# Exploring side chains in a minibinder for a RimJ/RimL acetyltransferase

The target is a RimJ/RimL family protein N-acetyltransferase from Ekhidna, or possibly one domain of it.

Target sequence: MKKFYIPLSDDLITLLPMTKEHVLEMRKLSGDADVWTWYTEDLTSPDALQDWMMKRFEESQRGEKMTYAVQLNETGGIIGSSSYGHIDWEEKGIEIGWTWLGKKYIGSGINKHMKFLMLHHAFETMEIERLELRTDELNTRSRKAMEKIGAKHDGTLRNHRSTQGRKRRNTVVYSIIKSEWPEIKTTIFKEF

Starting minibinder: MPPTQDEKDARRAVRAAKRLLRSGTLDDYYSTVGAMFTAYVRNKRRKPTAYTLELIAFYSRLLEELAESASPETLRRIIRELKRMLRKAKRHR

Structure prediction before any mutation:
Amino acid sequence: MKKFYIPLSDDLITLLPMTKEHVLEMRKLSGDADVWTWYTEDLTSPDALQDWMMKRFEESQRGEKMTYAVQLNETGGIIGSSSYGHIDWEEKGIEIGWTWLGKKYIGSGINKHMKFLMLHHAFETMEIERLELRTDELNTRSRKAMEKIGAKHDGTLRNHRSTQGRKRRNTVVYSIIKSEWPEIKTTIFKEF
Amino acid sequence: MPPTQDEKDARRAVRAAKRLLRSGTLDDYYSTVGAMFTAYVRNKRRKPTAYTLELIAFYSRLLEELAESASPETLRRIIRELKRMLRKAKRHR
Repeated sequence: MKKFYIPLSDDLITLLPMTKEHVLEMRKLSGDADVWTWYTEDLTSPDALQDWMMKRFEESQRGEKMTYAVQLNETGGIIGSSSYGHIDWEEKGIEIGWTWLGKKYIGSGINKHMKFLMLHHAFETMEIERLELRTDELNTRSRKAMEKIGAKHDGTLRNHRSTQGRKRRNTVVYSIIKSEWPEIKTTIFKEF
Repeated sequence: MPPTQDEKDARRAVRAAKRLLRSGTLDDYYSTVGAMFTAYVRNKRRKPTAYTLELIAFYSRLLEELAESASPETLRRIIRELKRMLRKAKRHR
């Protein structure tokens, strides 16, 4: 896991293994409740963000997640986070998720850059066979974004989990498999 | 006079590497990687010159060395190289 938990970059952004300093910078963005509408946790308070950080560090230390801070190359500022998780090295399965961007970066094209970097690394360096993307069934915007990058709907996990400690959600599962990646890379991500 | 971006990059990397030498923690390891990788990416985005190509090669080499070993001996060598680059960056103002 450690040999794959490395920085990834393109001309617009850099994905860095998350540190405490990165999380301190995230405070500039995390106070906006709109960021957390579809996130499993509400990180508006400093205590919530601290707890989130500690959980992600523990998960990374156990090899369960690789959490990235998203850095905008133009400014050097930290603008969000995304992770690999649900890692199965034997079956070569992985999920990309736990993604958030500061409000002003939503709809800016940055999410597509993040997905390209993480898909490319997963399929071409980590040699993953199956990559999952998950979201709330009711999150229509996220579902459309997953479809736009070529992911296929595999199913819906009914009553899957609580969100923000209360309402349970149905979780839709999308996937991209290894045999699909070359075509996705050369068509949907042609400009990358 | 305010420091140039090249000076800021080198100084941040020196500070992170010194913390790593003292602590040995994963957080300081990734801070050091992040500092050097950020400098690497920044120089790859600049107009190619002999100087920017030297900075690209410099940070790339140190990243490879650090990935291979985070021993105290390796870290002391990396810190010396970063301090040398900091002085070079000051002369290039």

All structures and binding outcomes here are computed predictions, with no laboratory measurements behind them.

## 1. G34A

Replacing Gly34 in the binder's second helix with alanine gives a much lower predicted affinity than the starting design. The glycine only grazes target Leu16, and with the added methyl group the binder cannot be placed reliably. The contacts do not explain so large an effect.

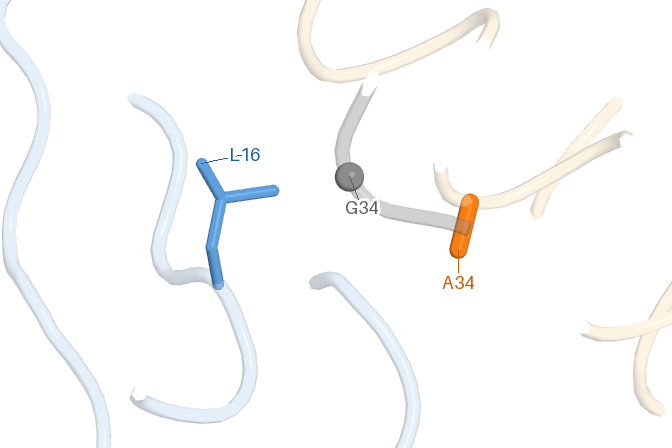
G34A beside target Leu16, with the old side chain in gray, the new one in orange and the target in blue. Dashes in these pictures mark polar contacts in a single prediction; some don't hold up in repeat predictions, and the text doesn't count them.

## 2. F37Y

With F37Y, in the same helix, the candidate is expected to be a far weaker binder. Phe37 rests against target Pro7, Ser9 and Thr14, whereas the tyrosine version has no dependable bound arrangement. The extra hydroxyl may lack room or a hydrogen-bond partner.

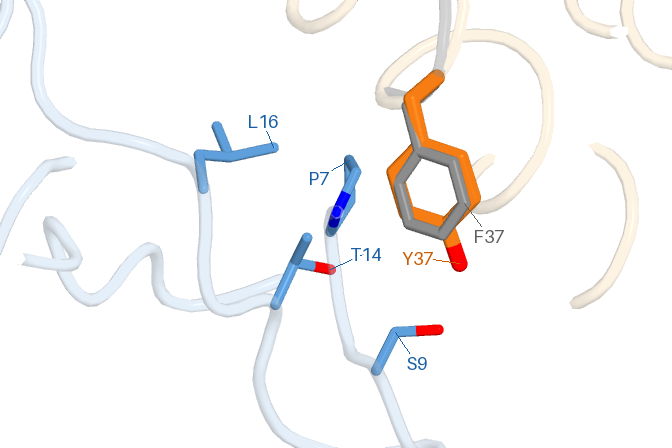
F37Y overlaid on the earlier pose, with target Pro7, Ser9, Thr14 and Leu16.

## 3. D27Y

Predicted affinity decreases sharply when Asp27, also in helix 2, becomes tyrosine. The aspartate lies against target Thr19 and Lys20 and hydrogen bonds to the Lys20 backbone. Tyrosine keeps a bond to that backbone but packs against Thr19 and Phe57.

Elsewhere, binder Leu26 and Tyr29 settle against target Lys2, while binder Thr38 loses its hydrogen bond to target Gln71. The new packing apparently cannot make up for what is lost, which includes the aspartate's charge.

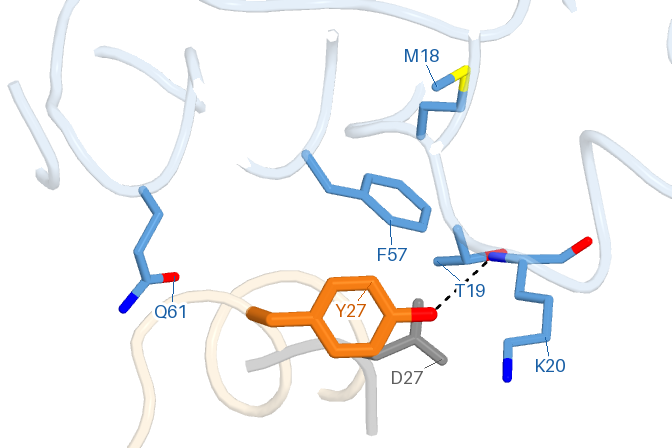
D27Y among target Met18, Thr19, Lys20, Phe57 and Gln61.

## 4. Y30V

The Y30V candidate has a much lower predicted affinity. From helix 2, Tyr30 reaches target Tyr5 and Pro17; with valine, no trustworthy complex emerges. Aromatic rings pack well against prolines and other aromatics, and a short, branched side chain probably cannot cover this surface.

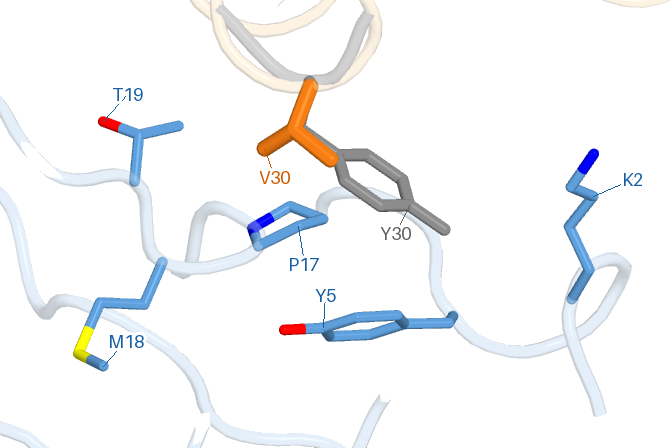
Y30V superimposed on the earlier pose, near target residues including Tyr5 and Pro17.

## 5. S31D

Aspartate in place of Ser31 is expected to make a far weaker binder. This helix 2 serine just brushes target Thr19, and the replacement leaves the binder's position uncertain. Repulsion from nearby target Glu21 is one possible cause.

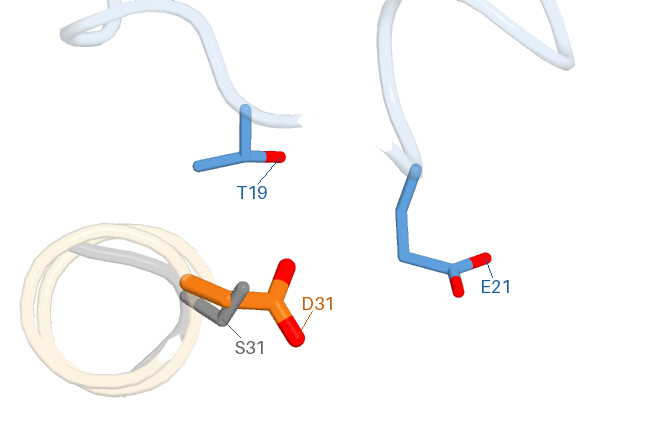
S31D with target Thr19 and Glu21.

## 6. V41A

Shortening Val41 to alanine, farther along helix 2, greatly decreases predicted affinity. Valine lightly touches target Ser9, Thr14 and Asn73, while alanine keeps only the touch on Ser9. The binder shifts, and its Arg45 loses a hydrogen bond to the backbone of target Asp11. Even a lightly engaged side chain may help hold a helix in position.

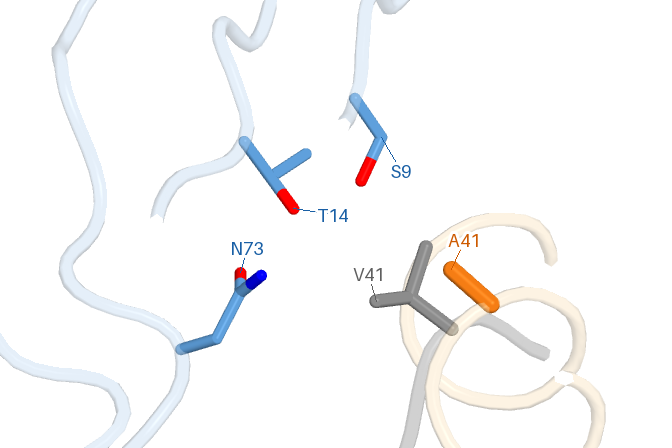
V41A near target Ser9, Thr14 and Asn73.

## 7. D27S

Predicted affinity is far lower with D27S. Where Asp27 engages target Thr19 and Lys20, the serine candidate finds no convincing fit. Serine can form hydrogen bonds, but it may lack the reach or charge this site favors.

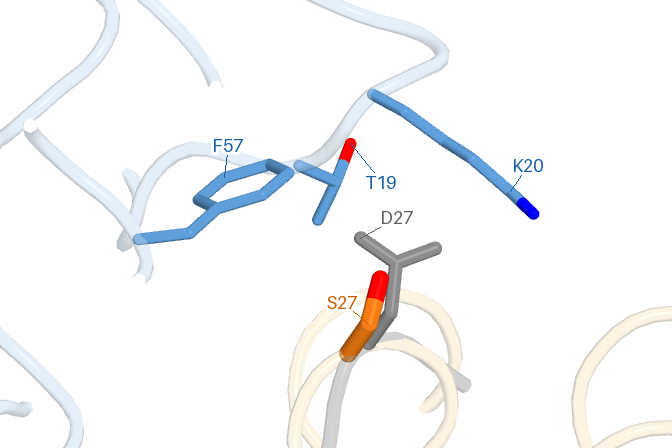
D27S beside target Thr19, Lys20 and Phe57.

## 8. D27N

Asparagine at binder position 27 yields what is expected to be a much weaker binder, so the starting design remains the best design so far. The complex is too uncertain to show whether the bond to the target's Lys20 backbone survives. Since asparagine is about the size of aspartate but neutral, the result suggests that the carboxylate itself matters.

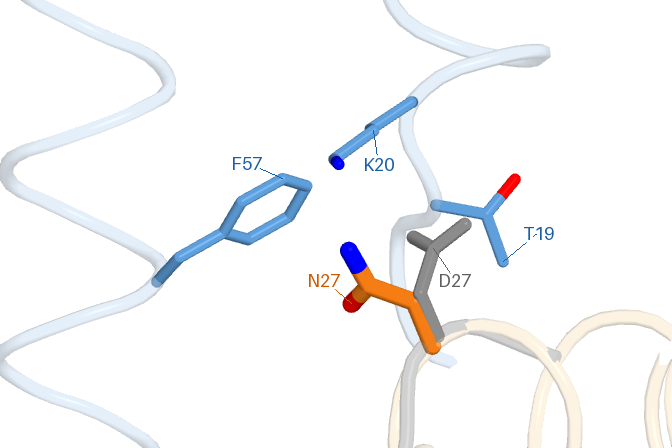
D27N laid over the earlier pose, with target Thr19, Lys20 and Phe57.

## 9. L26E

Changing Leu26 in helix 2 to glutamate greatly increases predicted affinity. Leucine makes only glancing contact with target Lys2, and glutamate does the same with target Gln61, so direct contacts do not account for the gain. A charged group may suit this lightly packed position near a lysine better than a hydrophobic one. This candidate becomes the best design so far, and L26E is carried forward.

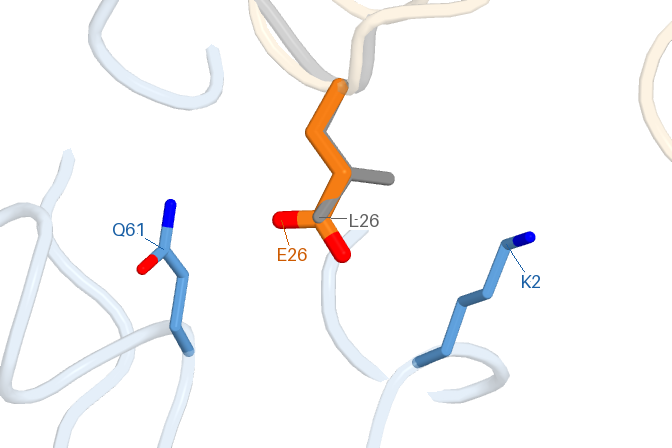
L26E with target Lys2 and Gln61.

## 10. F37Y

Added to the L26E design, F37Y makes predicted affinity much lower. Here binder Phe37 sits against target Leu16 as well as Pro7, Ser9 and Thr14, and tyrosine again leaves the binding mode unresolved. The hydroxyl seems unwelcome in either background.

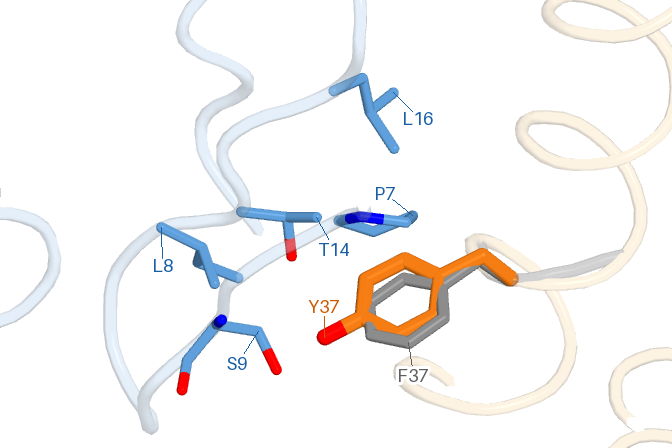
F37Y overlaid on the earlier pose, among target Pro7, Leu8, Ser9, Thr14 and Leu16.

## 11. D27G

The D27G candidate is expected to be a far weaker binder than the best design so far. Glycine removes the side chain that meets target Thr19 and Lys20, and no reliable placement remains. It can also destabilize a helix, but loss of the carboxylate is what all the replacements at this position share.

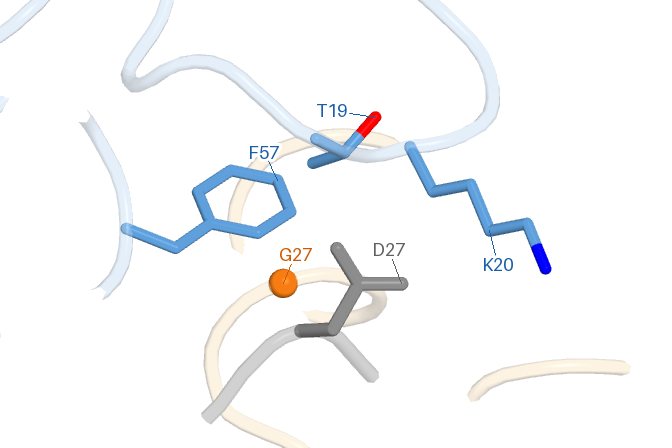
D27G near target Thr19, Lys20 and Phe57.

## 12. F37I

Isoleucine at binder position 37 brings a steep decrease in predicted affinity. Phenylalanine's fit against target Pro7, Ser9, Thr14 and Leu16 gives way to an ill-defined complex. Both side chains are hydrophobic, so the site probably depends on the ring's size and flat shape too.

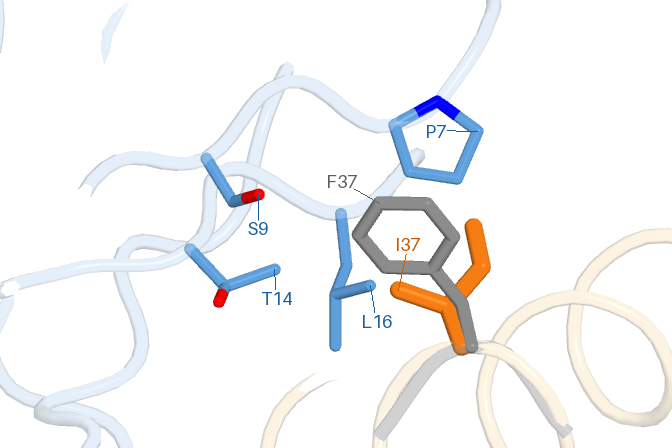
F37I superimposed on the earlier pose, with target Pro7, Ser9, Thr14 and Leu16.

## 13. F37V

For F37V, predicted affinity is far lower. Valine is smaller still than isoleucine and presumably cannot span the target patch from Pro7 to Leu16 that Phe37 covers. Without a credible bound structure, its own contacts cannot be assigned.

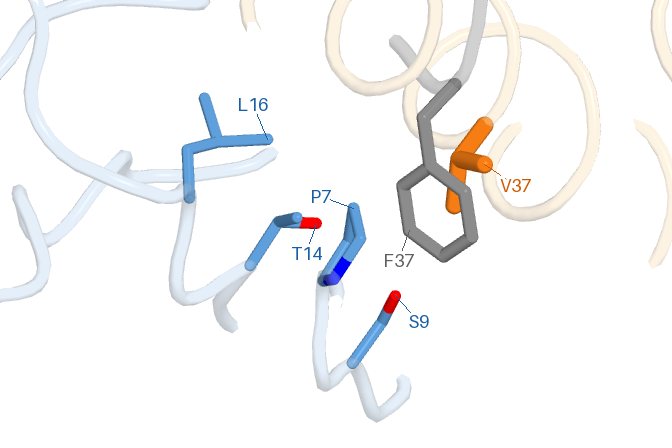
F37V beside target Pro7, Ser9, Thr14 and Leu16.

## 14. G34A

With G34A added to the L26E design, the candidate is expected to be a stronger binder. Alanine nestles against target Leu16, which glycine hardly reaches, and binder Glu26 gains a salt bridge to target Lys2. This becomes the best design so far, and both replacements are carried forward.

The same replacement greatly decreases predicted affinity in candidate 1, which differs only at position 26. Perhaps Glu26 steadies an arrangement in which the methyl group can pack usefully. A replacement can be worth retesting once its background changes.

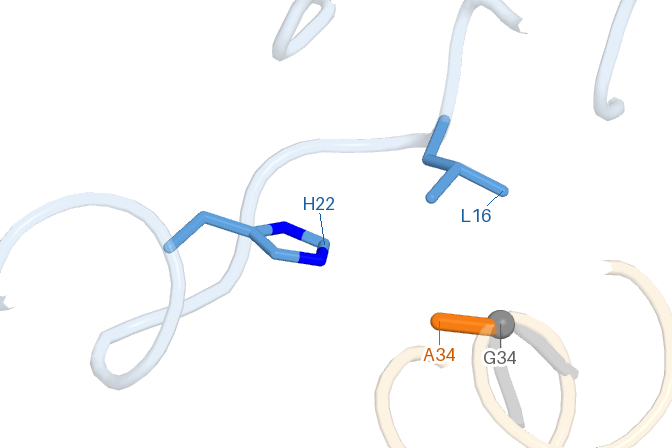
G34A with target Leu16 and His22.

## 15. A34D

Predicted affinity decreases greatly when binder Ala34 becomes aspartate. Alanine offers target Leu16 a nonpolar surface, while the aspartate candidate cannot be positioned with any certainty. Moving a charge out of water and next to a leucine is likely to be costly.

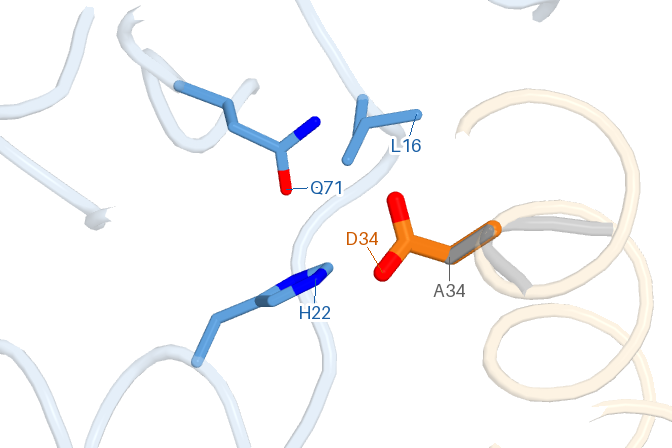
A34D laid over the earlier pose, near target Leu16, His22 and Gln71.

## 16. A34Y

Tyrosine at binder position 34 gives a much lower predicted affinity than alanine. In place of the compact contact with target Leu16, there is no well-defined binding mode. A space that accepts a methyl group is probably too tight for an aromatic ring.

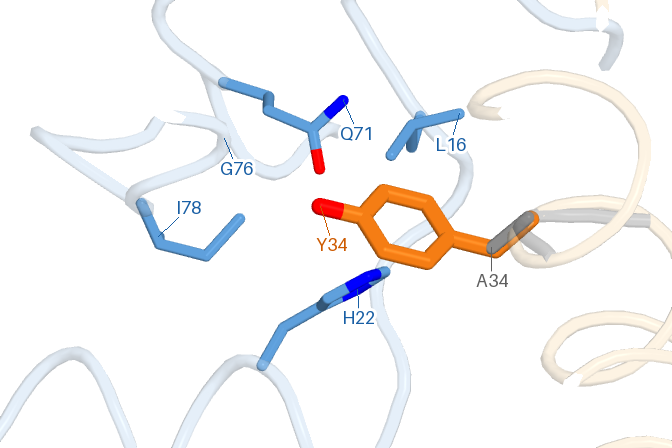
A34Y overlaid on the earlier pose, among target Leu16, His22, Gln71, Gly76 and Ile78.

## What the predictions favor

The best design overall is candidate 14, which carries L26E and G34A. Its predicted affinity is far higher than that of the starting design, and its interface is modelled with confidence.

Final sequence: MPPTQDEKDARRAVRAAKRLLRSGTEDDYYSTVAAMFTAYVRNKRRKPTAYTLELIAFYSRLLEELAESASPETLRRIIRELKRMLRKAKRHR

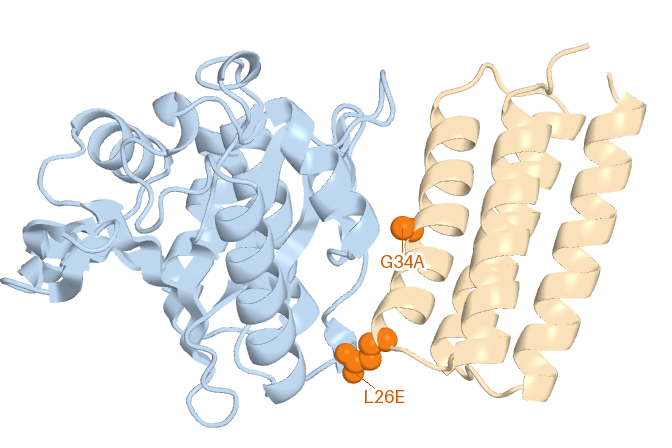
The whole final complex, with the target in pale blue, the binder in pale orange and the L26E and G34A side chains as orange spheres.

Helix 2 carries most of the interface. The predictions favor aromatic rings against the target's prolines: binder Tyr30 on target Tyr5 and Pro17, and binder Phe37 on target Pro7, Ser9, Thr14 and Leu16. They also favor acidic side chains early in the helix, with Asp27 bonding to the backbone of target Lys20 and Glu26 pairing with target Lys2. Position 34 needs to stay small, and alanine against target Leu16 is preferred to glycine once Glu26 is present.

Binder Val41 and Ser31 are worth keeping despite their light contacts. In the final model, binder Thr38 and Arg45 hydrogen bond to target Gln71 and the Asp11 backbone, respectively, binder Val33 meets target Pro7, and Arg12 in the binder's first helix forms a salt bridge with target Glu21. No candidate replaces these last four binder residues, so their importance is untested.

The predictions argue against removing the carboxylate at binder position 27, shrinking the side chains at 30, 37 or 41, adding a hydroxyl to Phe37, placing aspartate at 31 or 34, and putting a bulky ring at 34.